The target is a winged helix-turn-helix domain-containing protein from a Planctomycetaceae bacterium, possibly just one domain of it. Its site spans helices, strands and loops, mixing nonpolar and charged side chains.

Target sequence: MRQTDFADRSRDEQIGAIAGTIWQFLNSNDQVSASKLVKEIEGSRDLIMQGIGWLAREGKLEFIAKQKGKQRQLIRLK

Starting minibinder, 92 residues: SESPKEVIDKIVDLAAKVSPDPKVLALVKKVAESSAGNVKLLRAFLESLKDPEKAKNFISMAKSALKSDDPAAKELLSSPRFIAAIAALRSQ

Here is the predicted structure of the unmutated complex.
Amino acid sequence: MRQTDFADRSRDEQIGAIAGTIWQFLNSNDQVSASKLVKEIEGSRDLIMQGIGWLAREGKLEFIAKQKGKQRQLIRLK
Amino acid sequence: SESPKEVIDKIVDLAAKVSPDPKVLALVKKVAESSAGNVKLLRAFLESLKDPEKAKNFISMAKSALKSDDPAAKELLSSPRFIAAIAALRSQ
């Protein structure tokens, strides 16, 4: 069911805004899992995943397999 | 025009040039199949993987997701919105 509103902001504007929020979160939290990003960043899950993709396409992210007890993927700024 | 299956097979063939690991290739195939209902997105993803650096980066993301116990790691790779962004396809 779609709620939408009249505001059909450009998807590029929405992506730019959520990408900036994700960048600031990673700048303050070093490296985090995808689940932590989706839990902590305000926005729909799909928009958050699109923001992560935008930062990745701009070459701003690393996806790291770190093992500190358990294997996990972590995401950080380059 | 190509069917989704033919595009998916080409995506997996490009990925196989970067990594022969069957588990990685199975994940790449599953990721592509999650977008089989959107041939425009699948073609954009295929075109992005023709750039060797983008292919290498995607395979690195896939390898790290295979090693994760975080279910969102594989979900991210299968997200149409994530794939559209990395393929530089404007919103879906």

All structures and outcomes here are computed predictions, plausible but untested by experiment. Each mutant is made from and compared with the reference, the best design so far.

## Binder position 80

What does histidine in place of Pro80 do? The mutant underperforms in silico and is dropped. This helix 5 proline has no lasting target contact and the mutant cannot be placed reliably, so contacts offer no explanation.

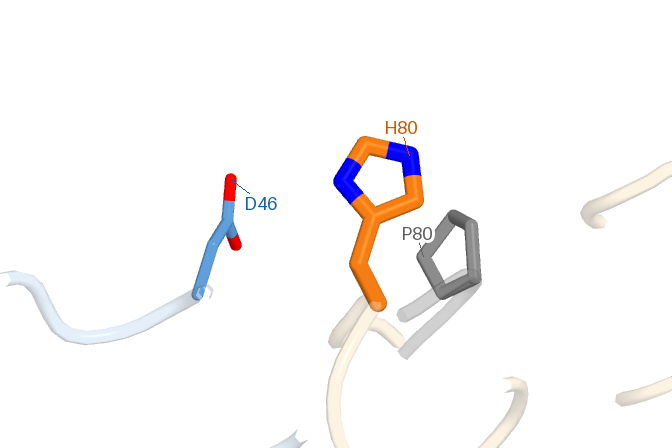
Histidine (orange) in place of Pro80 (gray), overlaid on the earlier pose, with target Asp46 (blue). The close-ups each come from a single predicted structure, whose polar contacts are dashed; a bond that most other predictions lack is treated as absent in the text.

## Binder position 86

How does alanine in place of Ile86 fare? It underperforms in silico, so isoleucine stays. Ile86, in helix 5, rests against target Gly53. Alanine may be too short to reach, though its placement is uncertain.

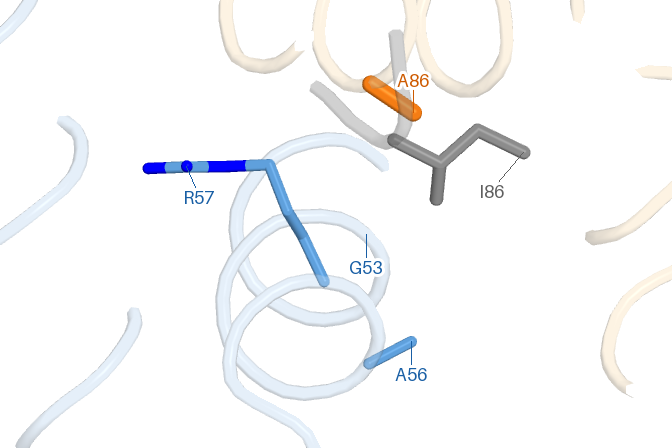
Alanine in place of Ile86, overlaid on the earlier pose, with target Gly53, Ala56 and Arg57.

## Binder position 67

What about alanine in place of Lys67? This mutant outperforms in silico and becomes the reference. Either helix 4 residue only grazes target Ala65, Gln71 and Arg72. The unchanged contacts explain little, but removing a positive charge near that arginine may help.

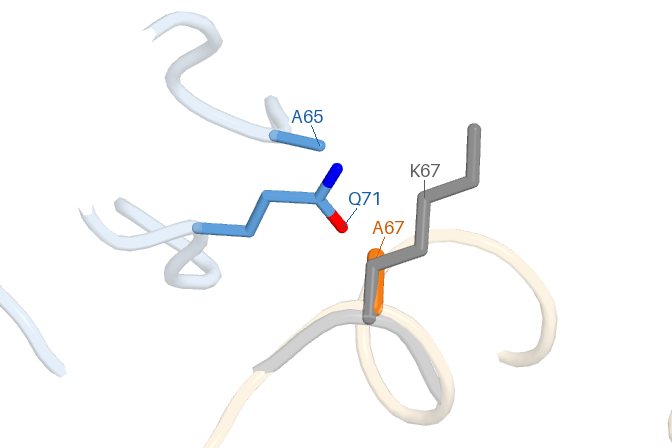
Alanine in place of Lys67, with target Ala65 and Gln71.

## Binder positions 67 and 75

What follows from glutamate in place of Ala67 and threonine in place of Glu75? The pair underperforms badly in silico and is discarded. Glu75, in helix 5, touches target Met49 and forms a salt bridge with target Arg45, which threonine cannot do. The mutant's pose is uncertain, and neither mutation can be blamed alone.

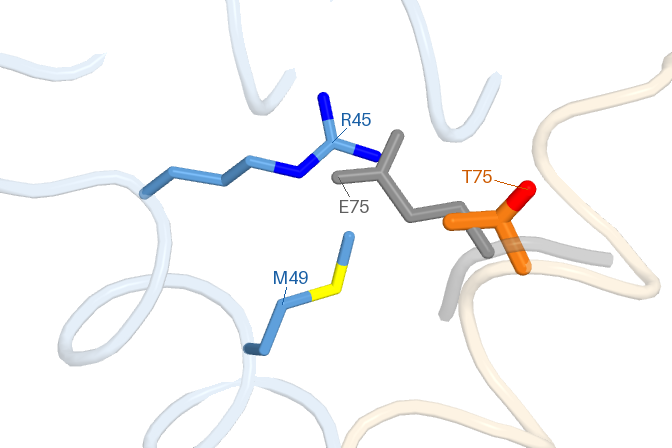
Threonine in place of Glu75, with target Arg45 and Met49.

## Binder position 61

How does leucine in place of Met61 compare? It greatly underperforms in silico, and methionine remains. From helix 4, Met61 lies against target Phe63, its backbone hydrogen-bonded to target Gln73. Branched leucine may fit less easily, but no dependable pose shows this.

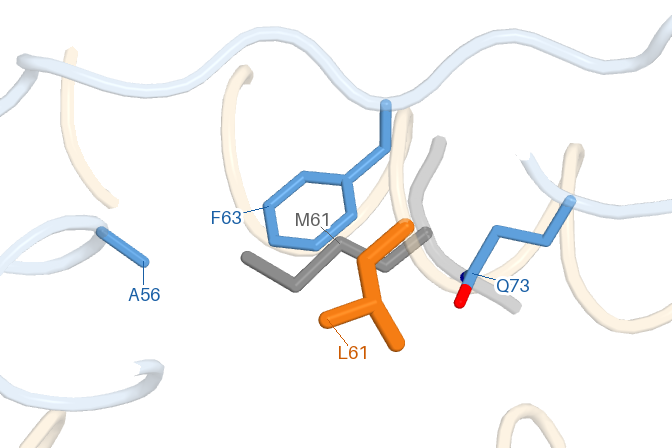
Leucine in place of Met61, with target Ala56, Phe63 and Gln73.

## Binder position 83

What happens with asparagine in place of Ile83? The mutant underperforms sharply in silico and is set aside. Ile83 has no consistent target contact here, and the mutant's placement is unresolved. Asparagine, polar and a poor helix former, might unsettle helix 5.

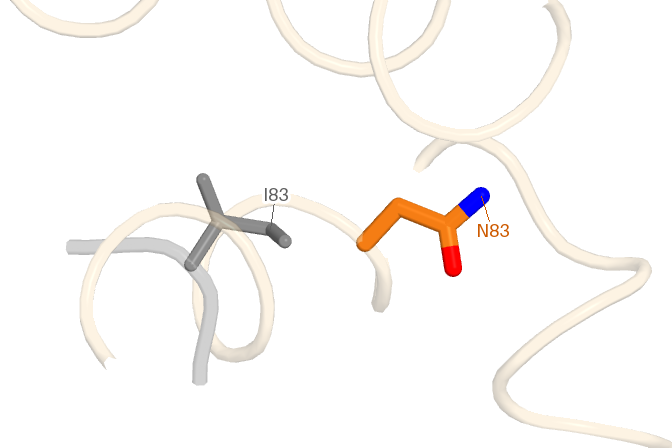
Asparagine in place of Ile83, overlaid on the earlier pose.

## Binder position 79

What does tyrosine in place of Ser79 bring? It underperforms by a wide margin in silico, so serine stays. Ser79, in helix 5, touches target Met49. The larger ring may not fit this arrangement, although the mutant has no trustworthy pose.

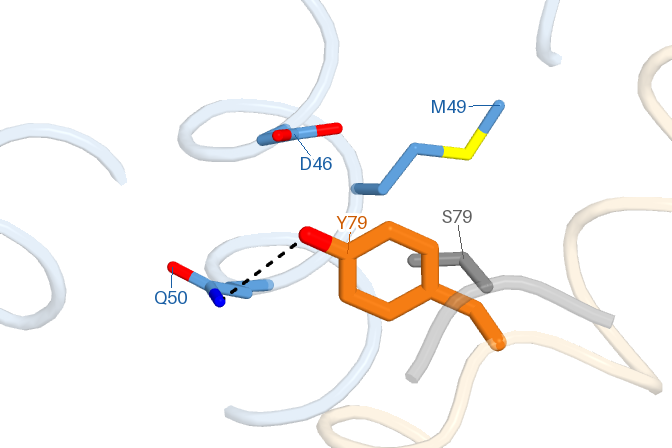
Tyrosine in place of Ser79, with target Asp46, Met49 and Gln50.

## Binder positions 48 and 73

How do tyrosine in place of Ser48 and aspartate in place of Ala73 fare? Together they outperform in silico, and both are kept. In helix 3, Tyr48 reaches target Arg57, whereas serine had no regular partner. In helix 5, Asp73 keeps alanine's contact with target Gln73, adding a hydrogen bond to its backbone and a salt bridge to target Arg72. Nearby, binder Ser68 switches its hydrogen bond from the backbone of target Gln73 to that of Gln71. Either mutation could account for the gain.

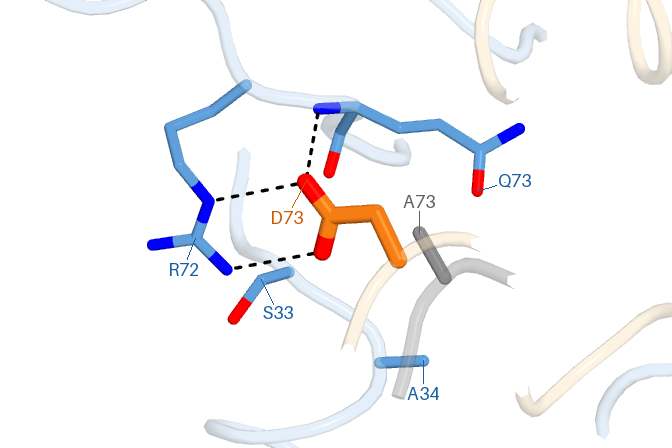
Aspartate in place of Ala73, with target Ser33, Ala34, Arg72 and Gln73.

## Binder position 85

What about leucine in place of Ala85? It underperforms heavily in silico and is dropped. Ala85, in helix 5, sits against target Gln50 and Gly53, perhaps leaving no room for leucine, whose own contacts are uncertain.

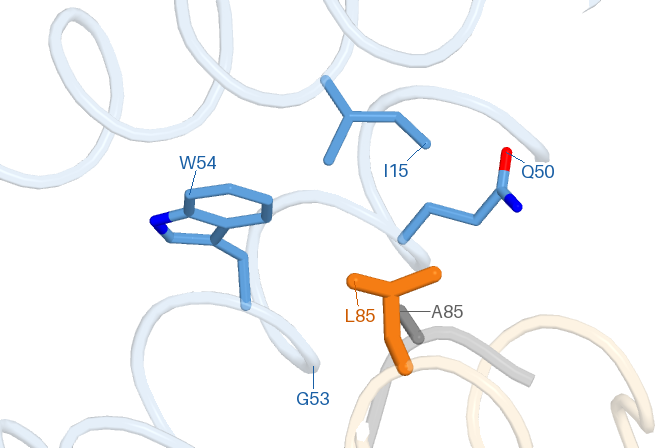
Leucine in place of Ala85, with target Ile15, Gln50, Gly53 and Trp54.

## Binder position 80

What does histidine in place of Pro80 do in this reference? It outperforms in silico and is carried forward. Neither residue holds a target contact, though binder Ser64 regains one with target Gln73. Contacts hardly explain the reversal, which suggests a dependence on the intervening mutations.

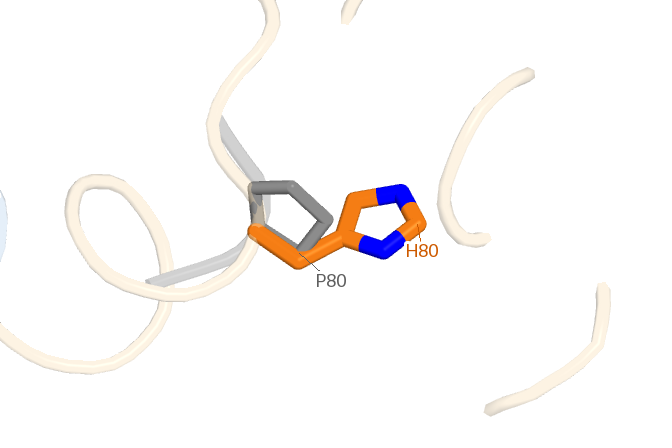
Histidine in place of Pro80.

## Binder position 68

How does alanine in place of Ser68 compare? The mutant greatly underperforms in silico, so serine remains. This loop serine touches target Arg72 and hydrogen-bonds to the backbone of target Gln71. Alanine merely brushes that glutamine, suggesting that the hydroxyl anchors the loop.

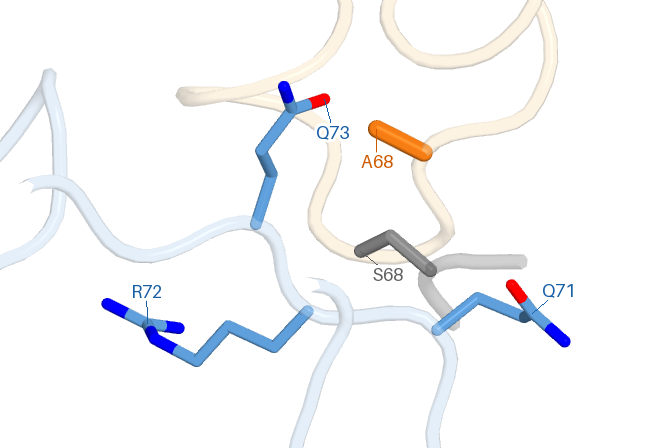
Alanine in place of Ser68, with target Gln71, Arg72 and Gln73.

## Binder position 79

What does tyrosine in place of Ser79 do in this reference? It outperforms in silico and is kept. Where serine touches only target Met49, tyrosine also covers target Asp46 and Gln50, hydrogen-bonding to the aspartate. The binder shifts, and its backbone hydrogen bond to target Gln73 passes from Met61 to Ala65. The mutations adopted since tyrosine was first tried may permit this new seating.

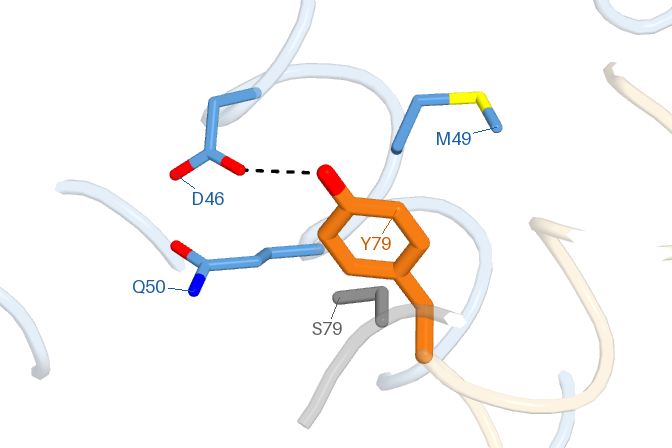
Tyrosine in place of Ser79, the old binder overlaid on the new pose, with target Asp46, Met49 and Gln50.

## Binder position 73

What happens with histidine in place of Asp73? It underperforms severely in silico and is discarded. Histidine trades aspartate's hydrogen bond to the backbone of target Gln73 for one to that of Ala34, and touches target Ala34, Leu74 and Ile75. Binder Ala65 also loses its bond to target Gln73, so the ring may disturb the fit along this strand.

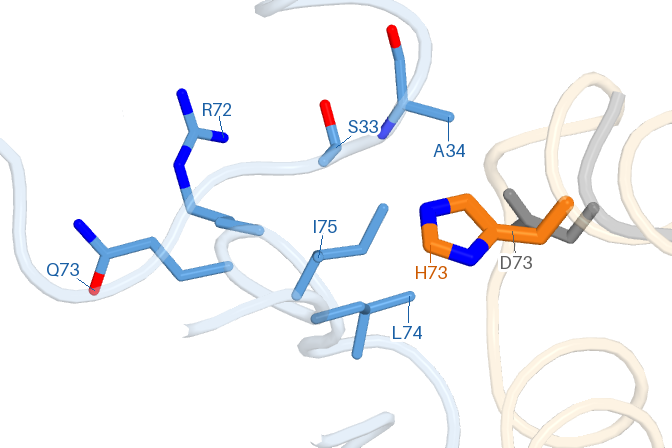
Histidine in place of Asp73, with target Ser33, Ala34, Arg72, Gln73, Leu74 and Ile75.

## Binder positions 73 and 79

How do glycine in place of Asp73 and serine in place of Tyr79 fare? In silico they underperform by far, and neither is kept. Glycine loses the hydrogen bond to target Gln73, serine reaches only target Met49, and the binder moves. Both losses may matter, but their shares are unknown.

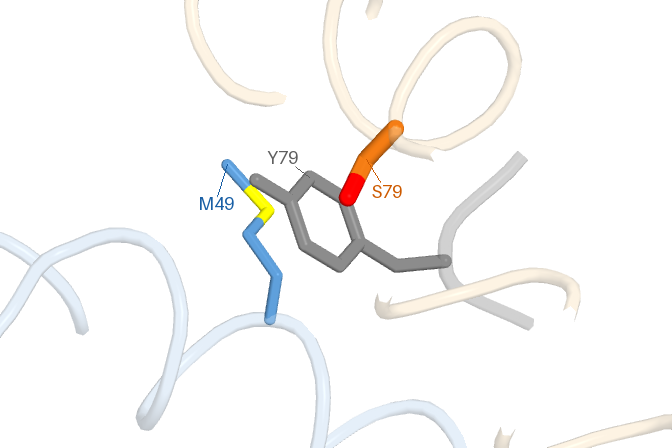
Serine in place of Tyr79, the old binder overlaid on the new pose, with target Met49.

## Binder position 80

What does tryptophan in place of His80 bring? The mutant underperforms sharply in silico, so histidine stays. In the current pose, His80 lies against target Ala56 and Arg57. Tryptophan meets target Gly53 and Ala56 instead, and binder Ile83 also loses target Arg57. The larger ring may crowd this patch.

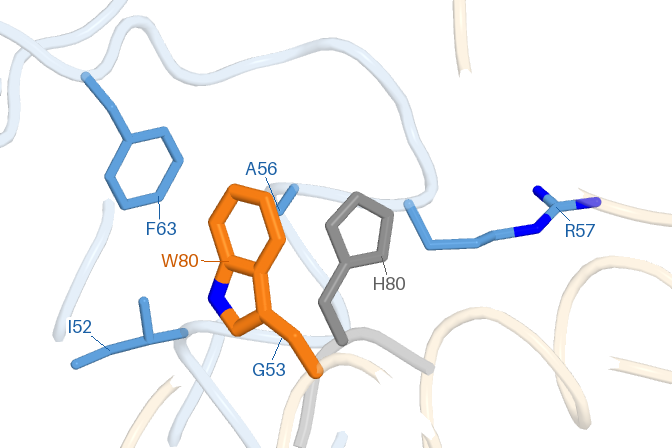
Tryptophan in place of His80, with target Ile52, Gly53, Ala56, Arg57 and Phe63.

## Binder positions 82 and 87

What follows from leucine in place of Phe82 and phenylalanine in place of Ala87? The pair roughly ties in silico, leaving the reference unchanged. In helix 5, position 82 loses a faint contact with target Gln50, while Phe87 adds target Asp12 and Trp54 to alanine's contact with Arg57. The effects may cancel, or both may be small.

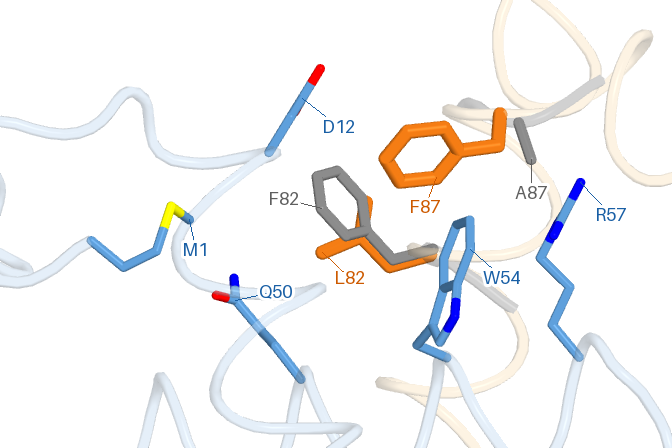
Phenylalanine in place of Ala87 and leucine in place of Phe82, with target Asp12, Gln50, Trp54 and Arg57.

## Binder position 61

What about phenylalanine in place of Met61? It underperforms heavily in silico and is dropped. The ring keeps the contact with target Phe63 and adds Gln73, but binder Asn57 and Ala65 lose their hydrogen bonds to target Lys78 and Gln73. Together with the leucine result, this suggests a need for a slender, flexible side chain.

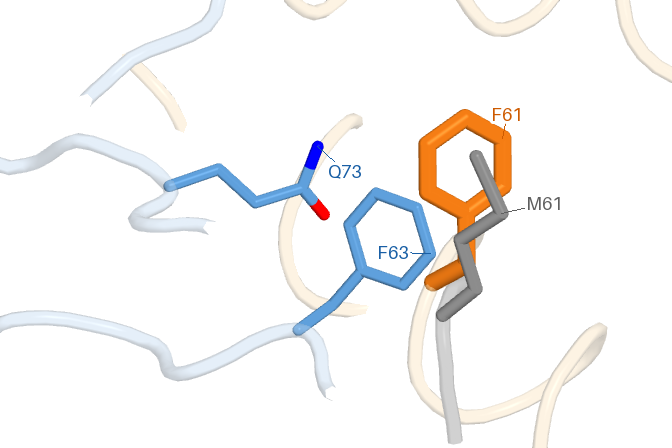
Phenylalanine in place of Met61, with target Phe63 and Gln73.

## Binder position 80

How does proline in place of His80 compare? It greatly underperforms in silico, and histidine remains. Proline gives up the contacts with target Ala56 and Arg57, the pose changes, and binder Glu75 loses its salt bridge to target Arg45. This suggests that Tyr79 depends on His80, consistent with tyrosine's earlier poor showing beside proline.

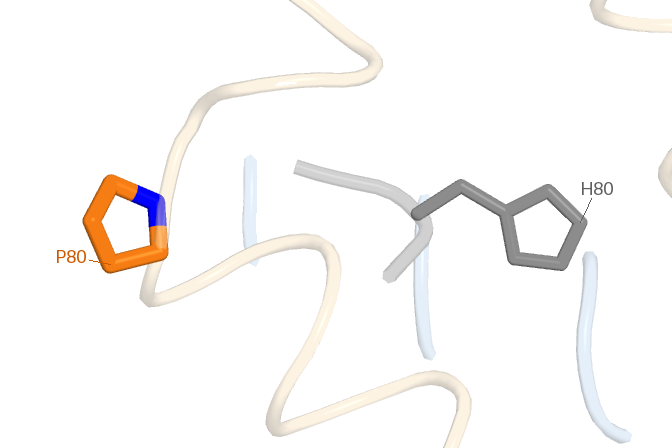
Proline in place of His80, the old binder overlaid on the new pose.

## Binder position 80

What happens with arginine in place of His80? The mutant underperforms badly in silico and is set aside. Arginine contacts target Phe63 instead of Ala56 and Arg57, while binder Asn57 and Ala65 lose their hydrogen bonds. Its length, or repulsion from target Arg57, may be responsible.

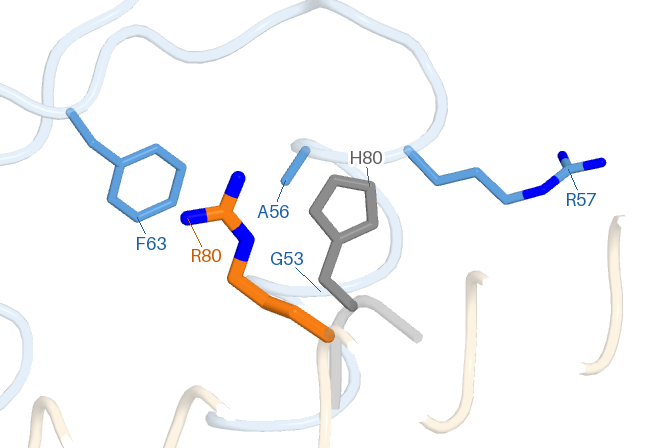
Arginine in place of His80, with target Gly53, Ala56, Arg57 and Phe63.

## What the predictions favor

The best design has tyrosine in place of Ser48, alanine in place of Lys67, aspartate in place of Ala73, tyrosine in place of Ser79 and histidine in place of Pro80. It far outperforms the start in silico, with a confidently predicted interface.

Final sequence: SESPKEVIDKIVDLAAKVSPDPKVLALVKKVAESSAGNVKLLRAFLEYLKDPEKAKNFISMAKSALASDDPADKELLSYHRFIAAIAALRSQ

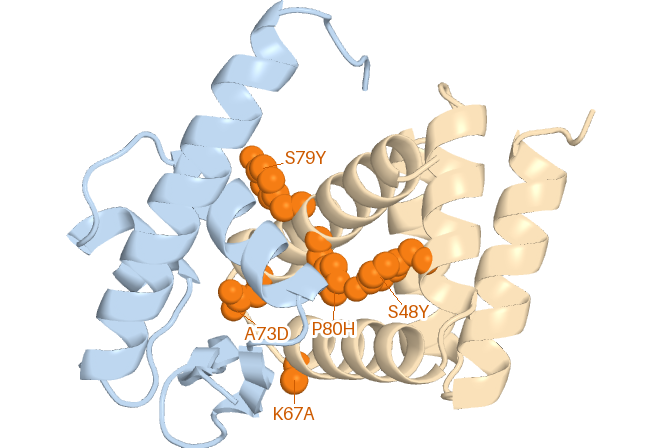
The final complex, with the target pale blue, the binder pale orange and mutated side chains as orange spheres.

Against the target's helices, the predictions favor binder Tyr79 and His80 together: a hydrogen-bonding aromatic over target Asp46, Met49 and Gln50, and a compact ring beside target Ala56 and Arg57. Binder Leu76 and Ile83 add nonpolar packing, while Glu75 and Arg90 pair with target Arg45 and Asp12.

Along the target's strands and adjoining loop, they favor a flexible methionine at binder position 61, and small polar groups, Ser68 and Asp73, that hydrogen-bond to the target backbone. Alanine is preferred to lysine at binder position 67.

They disfavor branching or a ring at binder position 61, losing the hydroxyl at 68, histidine at 73 and larger residues at 80. In the earlier pose, they also disfavor asparagine at 83, leucine at 85 and alanine at 86, although positions 79 and 80 show that such verdicts can change with the surrounding sequence.